# Fitting a minibinder to a helical face of an HRDC domain protein

The binder covers a helical surface of an HRDC domain-containing protein from Mucilaginibacter, where hydrophobic side chains lie among charged ones, mostly glutamates. Nothing here is measured: every structure and outcome is a computed prediction.

The target sequence: KALNARPNEEFFQLLLVWREARAAENGVMPNMLLSEQTAATIAEKLPGTLKALSGIKGVGAQKANQHGPELIAMIRVYQQELLGIDTEQGSLF

The starting binder, 93 residues long: QLRVRFRVDDKDVTFEVYEDEDGDYIFQVRLPDGREFQVRVPAGLSGIRILRLLLLFLREIRSLVSPSFSSAFLEAVISFVEREARRARRRRR

Predicted starting complex, target first:
Amino acid sequence: KALNARPNEEFFQLLLVWREARAAENGVMPNMLLSEQTAATIAEKLPGTLKALSGIKGVGAQKANQHGPELIAMIRVYQQELLGIDTEQGSLF
Amino acid sequence: QLRVRFRVDDKDVTFEVYEDEDGDYIFQVRLPDGREFQVRVPAGLSGIRILRLLLLFLREIRSLVSPSFSSAFLEAVISFVEREARRARRRRR
């Protein structure tokens, strides 16, 4: 896939910074916590549930349980900004 | 004014959040030795940009704080962003 056409680029970049923070807490390299490819897939699909998140290759049930609520919260913030849910008439983008 | 004081294994590492007169938020971390670090969150930033900014701030101080503090900080930041994104959108109407 072409890297220069990545959907939701801003959210993808947020995931990269987020994985650095969580990897440091766990004493592992960021790639061990969440690979760039898996982060790109998450940014592409924007899973809204733990089940959907755990179905993404590279996440699995353990990562979904450990980090999933936080990831879904960040996804919710992003999606609300994209859709303007607060006003129905608003648009952030 | 929101103030959050958090004590962890690093013994009296605290963080506080202030709203200044311009509506900007100041996130300030105080180490046990008295050193302080802060970041200003400009009013009007989107929630995703606020998250990224605060995660980058955490990265800068990560070697000076514990994993327990880092985890609590991230949880507080995500909760803050969810609330402020909703509030900011209503105010712009």
């Amino acid at each position: 896939k072409a890297l220069n056409a990545r959907p939701n680029e801003e959210f993808f970049q947020l995931l990269l910074v987020w994985r650095e923070a969580r990897a440091a807490e766990n004493g592992v390299m960021p790639n061990m916590l969440l690979s760039e490819q898996t982060a790109a897939t998450i940014a592409e699909k924007l899973p809204g549930t733990l089940k959907a998140l755990s179905g993404i290759k590279g996440v699995g049930a353990q990562k979904a349980n450990q980090h999933g609520p936080e990831l879904i919260a960040m996804i919710r913030v992003y999606q609300q900004e994209l859709l303007g849910i607060d006003t129905e008439q608003g648009s952030l983008f | 004014q929101l103030r959050v004081r958090f004590r962890v294994d690093d013994k009296d590492v605290t963080f506080e959040v202030y709203e200044d007169e311009d509506g900007d938020y100041i996130f300030q971390v105080r180490l046990p030795d008295g050193r302080e670090f802060q970041v200003r969150v400009p009013a009007g930033l989107s929630g995703i940009r606020i998250l990224r900014l605060l995660l980058l701030f955490l990265r800068e101080i990560r070697s000076l704080v514990s994993p327990s503090f880092s985890s609590a900080f991230l949880e507080a930041v995500i909760s803050f962003v969810e609330r402020e994104a909703r509030r900011a959108r209503r105010r712009r109407r």

The binder lays two helices on this surface. Its first runs from target E10 and E81 across L14, V17 and W18 to A24, and its second reaches target R22, E25, E70 and V77. Each step makes replacements in the binder and compares the variant with the parent, the best design so far.

## Step 1. Positions 62, 74, 81 and 85

Binder R62 rests on target A24, L74 on R22 and V81 on V77, while A85 grazes E81. What do R62→K, L74→F, V81→I and A85→I do together?

Result: Predicted affinity is much lower, and the starting design remains the parent. The variant has no reliable placement on the target. Three side chains grow, so crowding is possible, but no single replacement can be blamed.

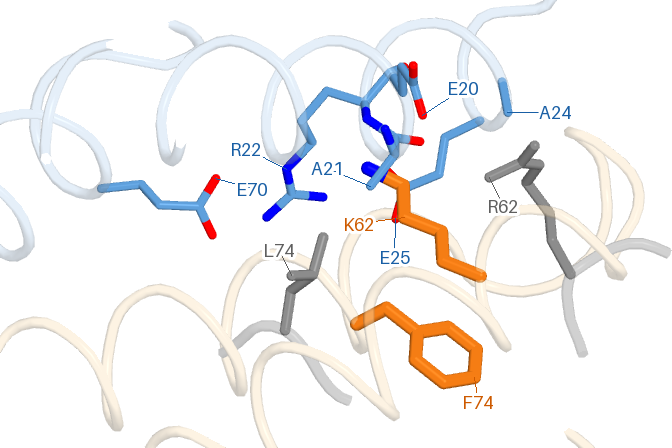
R62→K and L74→F, laid onto the parent's pose near target R22, A24 and E70, with old side chains gray, new ones orange and target residues blue. Throughout, dashed lines are the polar contacts of just the one model drawn; a bond that most other predictions lack is treated as absent in the text.

## Step 2. Positions 49, 82, 86 and 93

Binder R49 forms a salt bridge with target E10, and E82 lies against V77; R86 and R93 have no lasting partner. How does the design fare with R49→N, E82→Q, R86→K and R93→K?

Result: The set is predicted to be very damaging and is dropped. No dependable complex emerges. Neutral asparagine cannot form the salt bridge to E10, a plausible but untested cause.

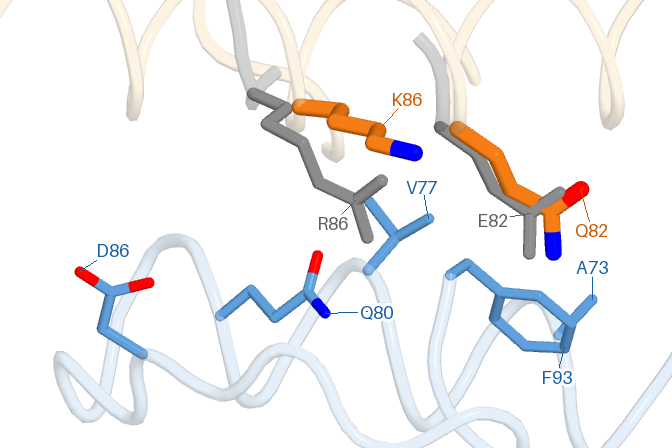
E82→Q and R86→K near target A73, V77 and Q80.

## Step 3. Position 56

Binder L56 sits against target V17. What happens with L56→W alone?

Result: Predicted affinity decreases sharply, so leucine stays. The binder no longer settles into a convincing pose, which suggests that the broad, rigid indole ring does not fit beside V17.

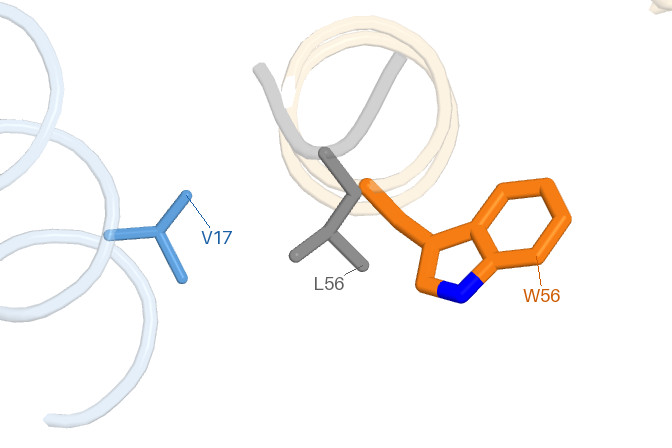
L56→W beside target V17.

## Step 4. Position 74

Binder L74 leans on target R22. What follows from L74→M, which swaps a branched side chain for an unbranched one?

Result: Predicted affinity increases, and this variant becomes the parent. M74 lies against target E70 instead. Binder S70 now hydrogen-bonds to target R22 and E25, S71 gives up its bond to R22, and L55 reaches L14. Methionine's flexibility may let both helices settle more comfortably.

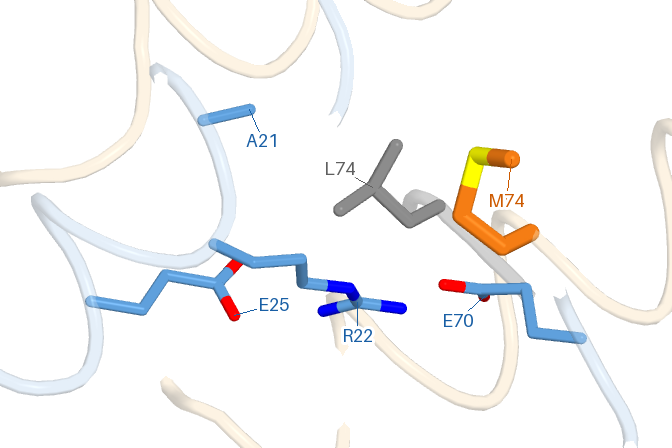
L74→M among target A21, R22, E25 and E70.

## Step 5. Position 88

Binder A88 has no consistent contact with the target. Does A88→R make a difference?

Result: Predicted affinity is essentially unchanged, and the parent stands. The arginine finds no partner either, so its charge probably has little to act on. The hydrogen bond from binder S70 to target R22 disappears at no evident cost.

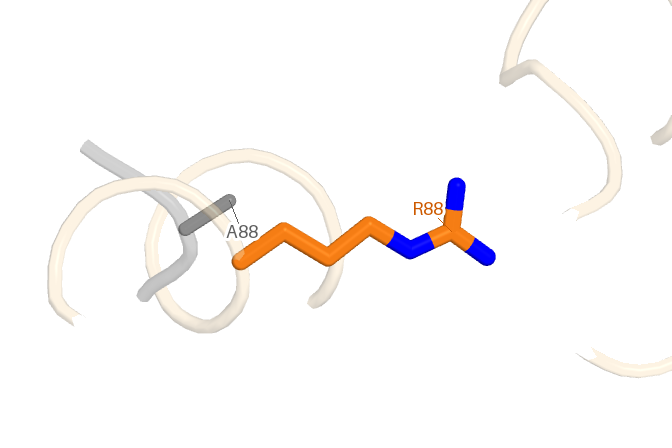
A88→R, with no target residue close enough to draw.

## Step 6. Positions 51, 52, 78 and 81

Binder L51 nestles against target L14, M74 and V77, and R52 brushes L14 and V17. Binder I78 touches target A73, and V81 touches V77. What comes of L51→F, R52→Q, I78→T and V81→L?

Result: These are expected to hurt badly and are not kept. Each new residue retains its predecessor's partners, but binder I48 loses its backbone hydrogen bond to target E81. Larger side chains at 51 and 81 might push the helix out of place, though the contacts explain little of so large a loss.

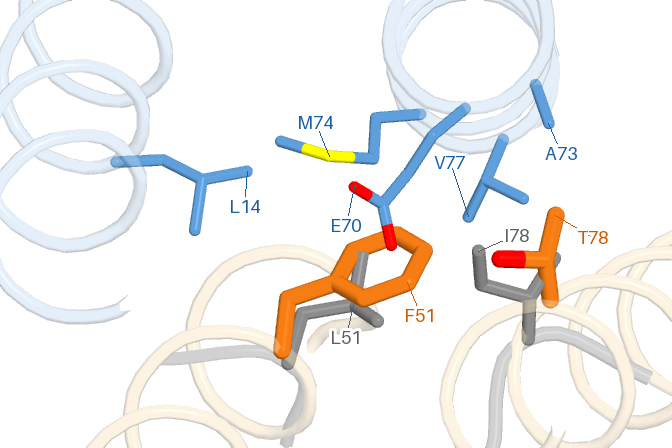
L51→F and I78→T near target L14, A73, M74 and V77.

## Step 7. Positions 46, 48, 89 and 92

Binder I48 is surrounded by target E10, F11, L14, Y78 and E81, and its backbone bonds to E81. Binder S46 skims target E81, R89 skims Q80, and R92 has no regular partner. What is the effect of S46→M, I48→V, R89→V and R92→N?

Result: Predicted affinity is far lower, so the parent is retained. The binder adopts a different pose, with M46 against target E9 and E10 and no stable contacts at 48, 89 or 92. Methionine may favor this other arrangement, but the replacements cannot be separated.

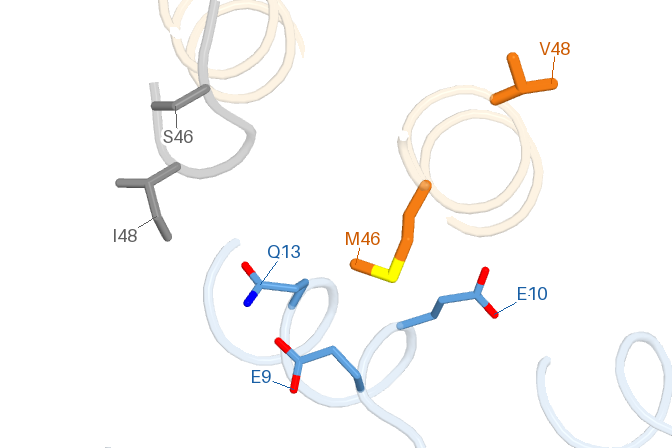
I48→V and S46→M near target E9, E10 and Q13, with the parent laid onto the new pose.

## Step 8. Positions 47 and 62

The backbone of binder G47 hydrogen-bonds to target E81, and R62 rests on A24. How do G47→L and R62→E affect the design?

Result: The pair is predicted to be damaging and is set aside. L47 keeps the backbone bond and adds packing on target V77 and E81, while E62 still touches A24. However, binder S70 loses its bonds to target R22 and E25, and E82 leaves V77. A negative charge near target E20 and E25 may be unwelcome.

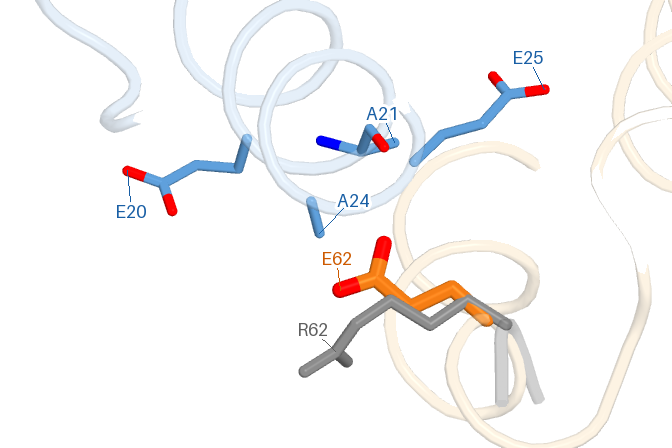
R62→E near target E20, A21, A24 and E25.

## Step 9. Position 71

Binder S71 only just reaches target R22. What does S71→D do next to this positive charge?

Result: The replacement is predicted to be tolerated, with no clear gain, and is not adopted. D71 forms a salt bridge with R22, but it also approaches the negative target E70, and binder S70 loses its bond to R22. These effects may cancel.

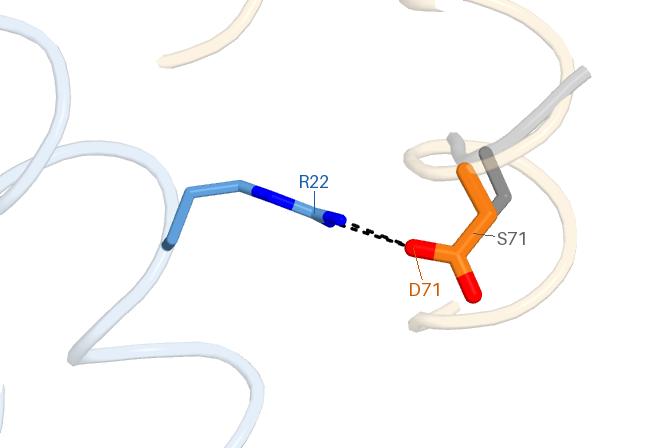
S71→D beside target R22.

## Step 10. Positions 46, 48, 55 and 59

Binder S46 skims target E81, and I48 fills the site around L14 and Y78. Binder L55 touches target L14 and W18, while R59 lies on A21 and pairs with E20. What do S46→T, I48→V, L55→Y and R59→H bring?

Result: Predicted affinity is higher, and all four pass into the new parent. Y55 keeps leucine's partners, extends to target M74 and E70, and hydrogen-bonds to E70. V48 retains most of isoleucine's contacts, including the backbone bond, so valine alone is unlikely to explain step 7. T46 makes only light contact, and H59 stays on A21 without the salt bridge.

Tyrosine suits a hydrophobic patch with an acidic edge, offering a ring for one and a hydroxyl for the other. It is a likely contributor, although it is never tested alone.

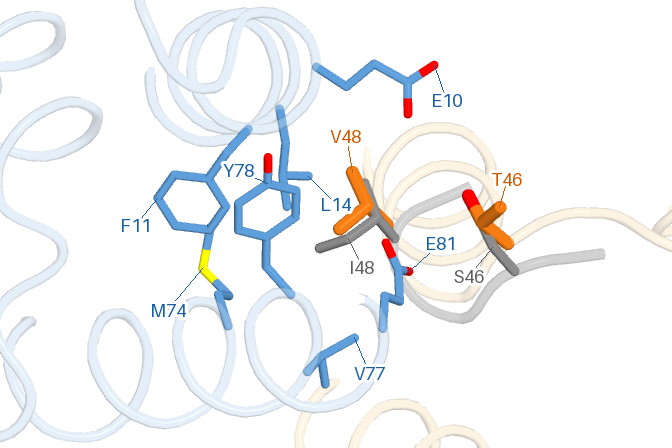
I48→V and S46→T near target E10, F11, L14, Y78 and E81.

## Step 11. Positions 56, 58, 70 and 92

Binder L56 touches target V17, L58 grazes R22, and S70 hydrogen-bonds to R22 and E25. Binder R92 now pairs with target E88. Where do L56→Q, L58→D, S70→E and R92→F lead?

Result: Predicted affinity decreases steeply, and none is kept. Q56 stays on V17 and D58 gains a salt bridge with R22. But E70 loses serine's bonds and sits near the like charge of target E25, and F92 trades the salt bridge for packing on T87. Repulsion and the loss of leucine at 58 are both plausible causes.

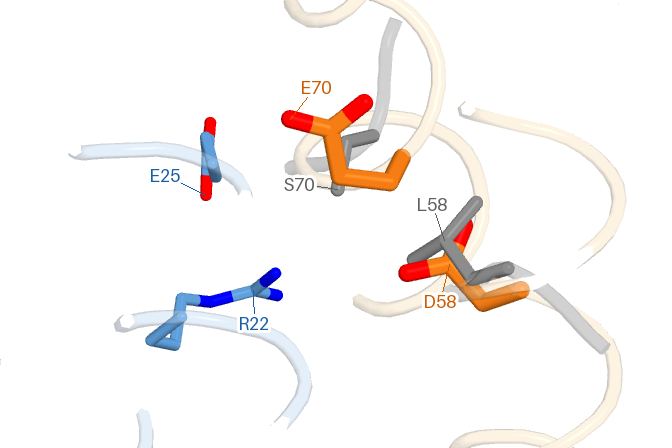
S70→E and L58→D near target R22 and E25.

## Step 12. Positions 62, 78, 82 and 89

Binder R62 brushes target A24, and I78 covers A73. Binder E82 touches target V77 and forms a salt bridge with R76, while R89 bonds to the backbone of Q80. What happens with R62→L, I78→R, E82→Y and R89→A?

Result: The combination is expected to hurt severely, and the parent stays. No trustworthy pose is found. Removing the acid at 82 and adding arginine at 78 could turn attraction to target R76 into repulsion.

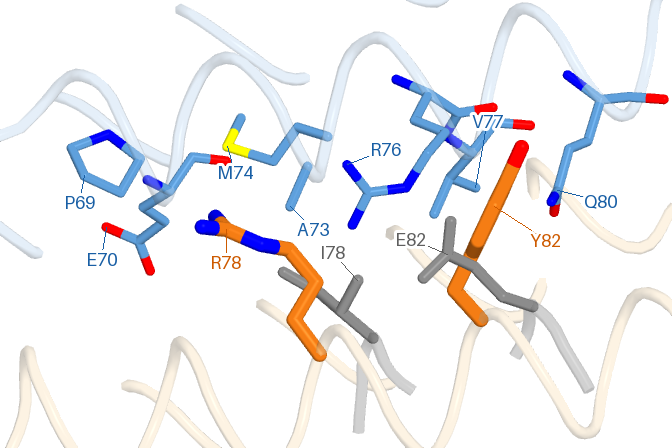
I78→R and E82→Y, laid onto the parent's pose near target A73, R76 and V77.

## Step 13. Positions 49 and 58

Binder R49 pairs with target E10, and L58 scarcely meets R22. How do two lysines, R49→K and L58→K, compare?

Result: Predicted affinity is much lower, and neither is carried forward. K49 preserves the salt bridge to E10, and K58 adds one to target E25. Binder V48 loses its packing on target E81, and S70 its bond to R22, but the contacts give no clear reason for a drop this large.

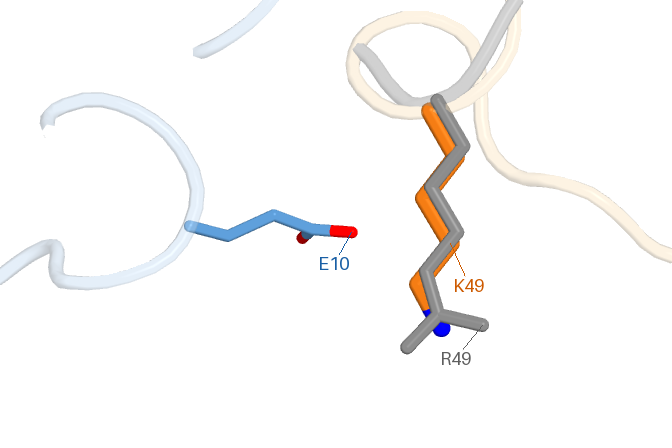
R49→K beside target E10.

## Step 14. Positions 67 and 71

Binder P67 lightly touches target E25, as S71 does R22. What is the net effect of P67→K and S71→D?

Result: Predicted affinity stays about level, leaving the parent in place. D71 again bridges to R22, but it sits near target E25, while K67 comes close to R22. Repulsion between these like charges probably offsets the attraction.

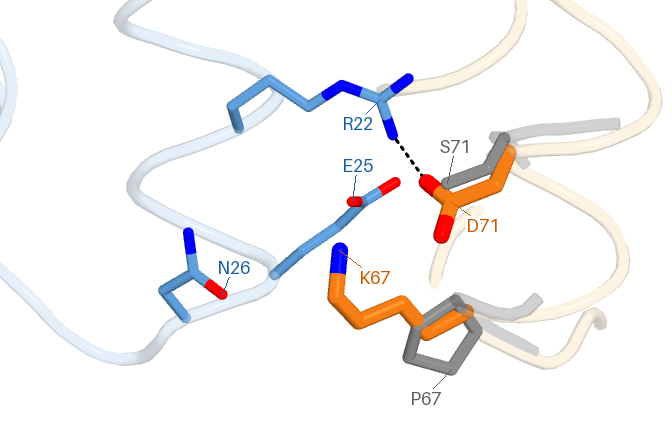
P67→K and S71→D near target R22, E25 and N26.

## Step 15. Positions 52 and 56

Binder R52 and L56 both lie against target V17. What if arginine moves one helical turn, through R52→A and L56→R?

Result: The pair is predicted to be advantageous and gives the new parent. A52 hardly touches target L14 and V17, while R56 packs on V17, presumably through a hydrocarbon stem that can bend as tryptophan's ring cannot. Farther away, binder T46 hydrogen-bonds to target E10, and binder L45 forms a backbone-to-backbone bond with L92 in the target's C-terminal tail. Binder L51 loses touch with target M74, and E82 with V77. A small reseating of the binder may explain the gain, which belongs to the pair.

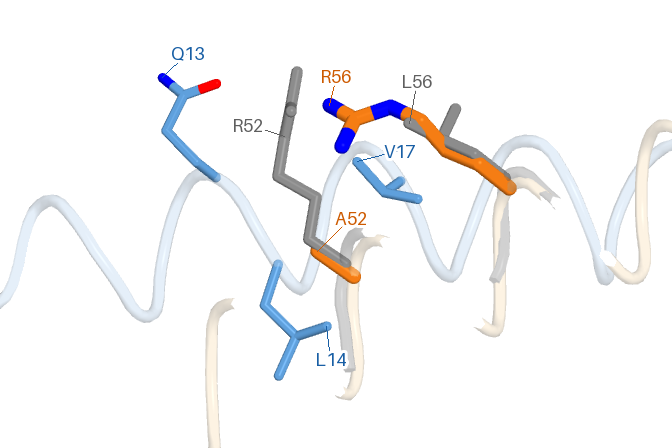
R52→A and L56→R near target Q13, L14 and V17.

## Step 16. Position 58

Binder L58 now makes no sustained contact with the target. What does L58→K do by itself?

Result: It is predicted to be highly damaging, so leucine remains. K58 again bridges to target E25, but binder L45 and T46 lose their bonds to target L92 and E10. Every variant with a charge at 58, positive or negative, fares badly despite a new salt bridge. Leucine may therefore support the binder's own hydrophobic packing.

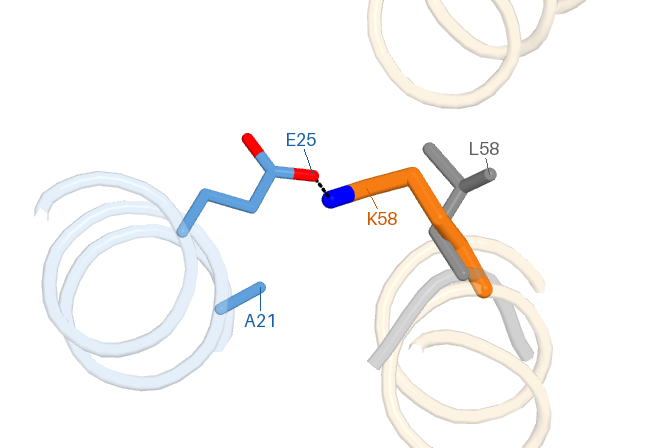
L58→K near target A21 and E25.

## Step 17. Positions 25 and 92

Binder Y25, on a strand, touches target F93. Binder R92 hydrogen-bonds to target T87 and lies along Q89. How does the design respond to Y25→V and R92→A?

Result: Predicted affinity decreases, and the parent is unchanged. V25 still meets F93 and A92 still meets Q89, but the bond to T87 is gone, although binder R89 gains one to target Q80. Shorter side chains probably hold the tail less well.

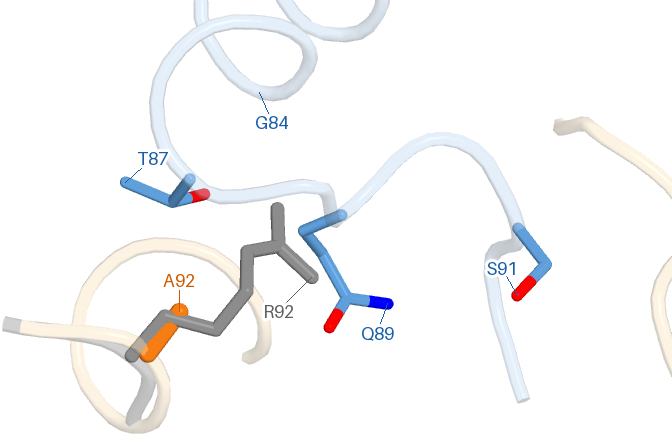
R92→A near target T87, Q89 and S91.

## Step 18. Positions 46 and 51

Binder T46 hydrogen-bonds to target E10 and touches E81 and G90, while L51 sits on L14 and V77. What comes of T46→M and L51→M?

Result: The methionines are expected to hurt and are left behind. The pose shifts: M51 additionally reaches target M74, but M46 only skims E10 and E81. Binder Y25 and L45 lose their contacts with the target's tail. Methionine lacks threonine's hydroxyl and, as in step 7, may be too long for position 46.

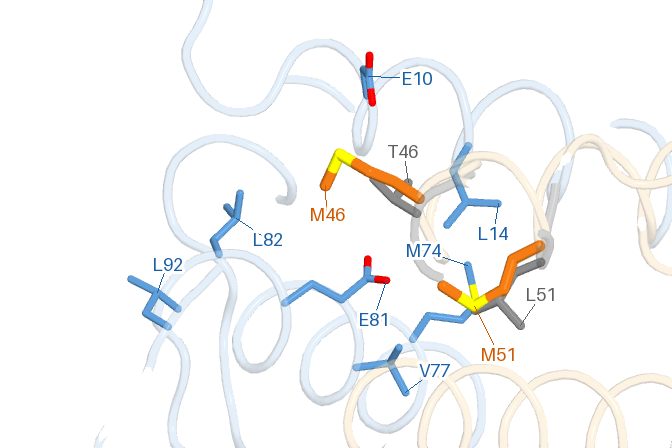
T46→M and L51→M near target E10, L14, M74, V77 and E81.

## Step 19. Positions 44 and 92

Binder G44 grazes target S91, and R92 holds T87 and Q89. What do G44→S and R92→N change?

Result: Predicted affinity is lower, so the parent is kept. S44 has no steady partner, and N92 bonds to target E88 instead. Binder Y25, L45 and T46 lose their links to target F93, L92 and E10, respectively. The loop may need glycine's backbone freedom, or the tail may need arginine's reach.

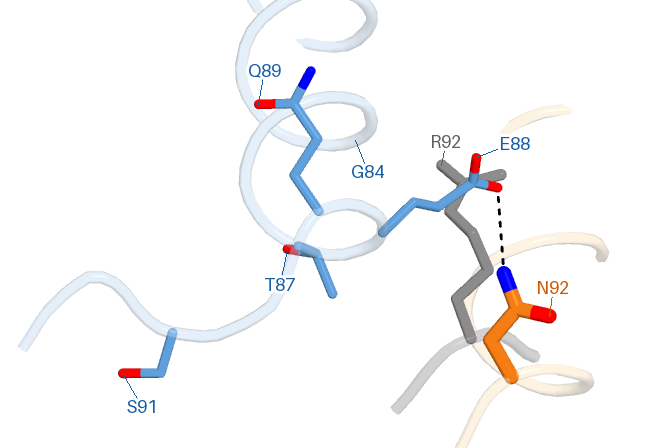
R92→N near target T87, E88 and Q89.

## The best design and what the target wants

The best design comes from step 15 and carries S46→T, I48→V, R52→A, L55→Y, L56→R, R59→H and L74→M. Its predicted affinity is far higher than that of the start, and its interface is modelled with confidence.

Its sequence: QLRVRFRVDDKDVTFEVYEDEDGDYIFQVRLPDGREFQVRVPAGLTGVRILALLYRFLHEIRSLVSPSFSSAFMEAVISFVEREARRARRRRR

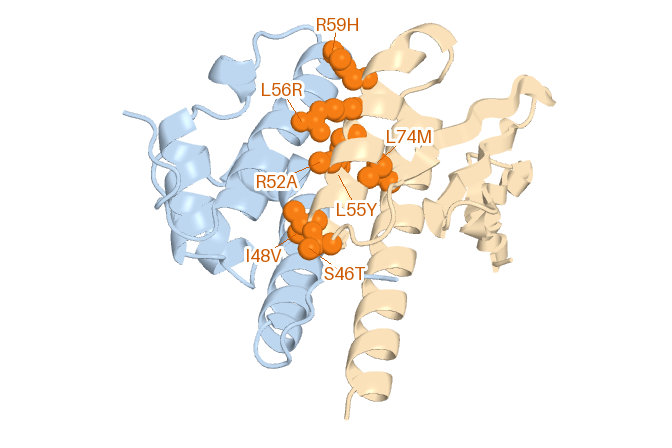
The final complex, with the target pale blue, the binder pale orange and side chains that differ from the start as orange spheres.

The predictions favor a hydrophobic center, with modest aliphatic side chains at binder 48 and 51 against target L14, Y78 and V77, and tyrosine at 55 spanning W18, M74 and E70. Flexible methionine is preferred to leucine at 74, and arginine at 56, paired with alanine at 52, suits target V17.

Around this center, they favor matched polar partners: binder T46 and R49 for target E10, the backbone of 47 and 48 for E81, S70 for R22 and E25, and E82 for R76. The target's tail is held by binder Y25, I50, F80, the backbone of L45 and the long side chain of R92. Many of these preferences rest on grouped replacements and remain tentative.

The predictions argue against tryptophan at binder 56 and a charge at 58, and less firmly against methionine at 46. Extra salt bridges bring no predicted gain when they sit beside like charges or displace the leucine at 58.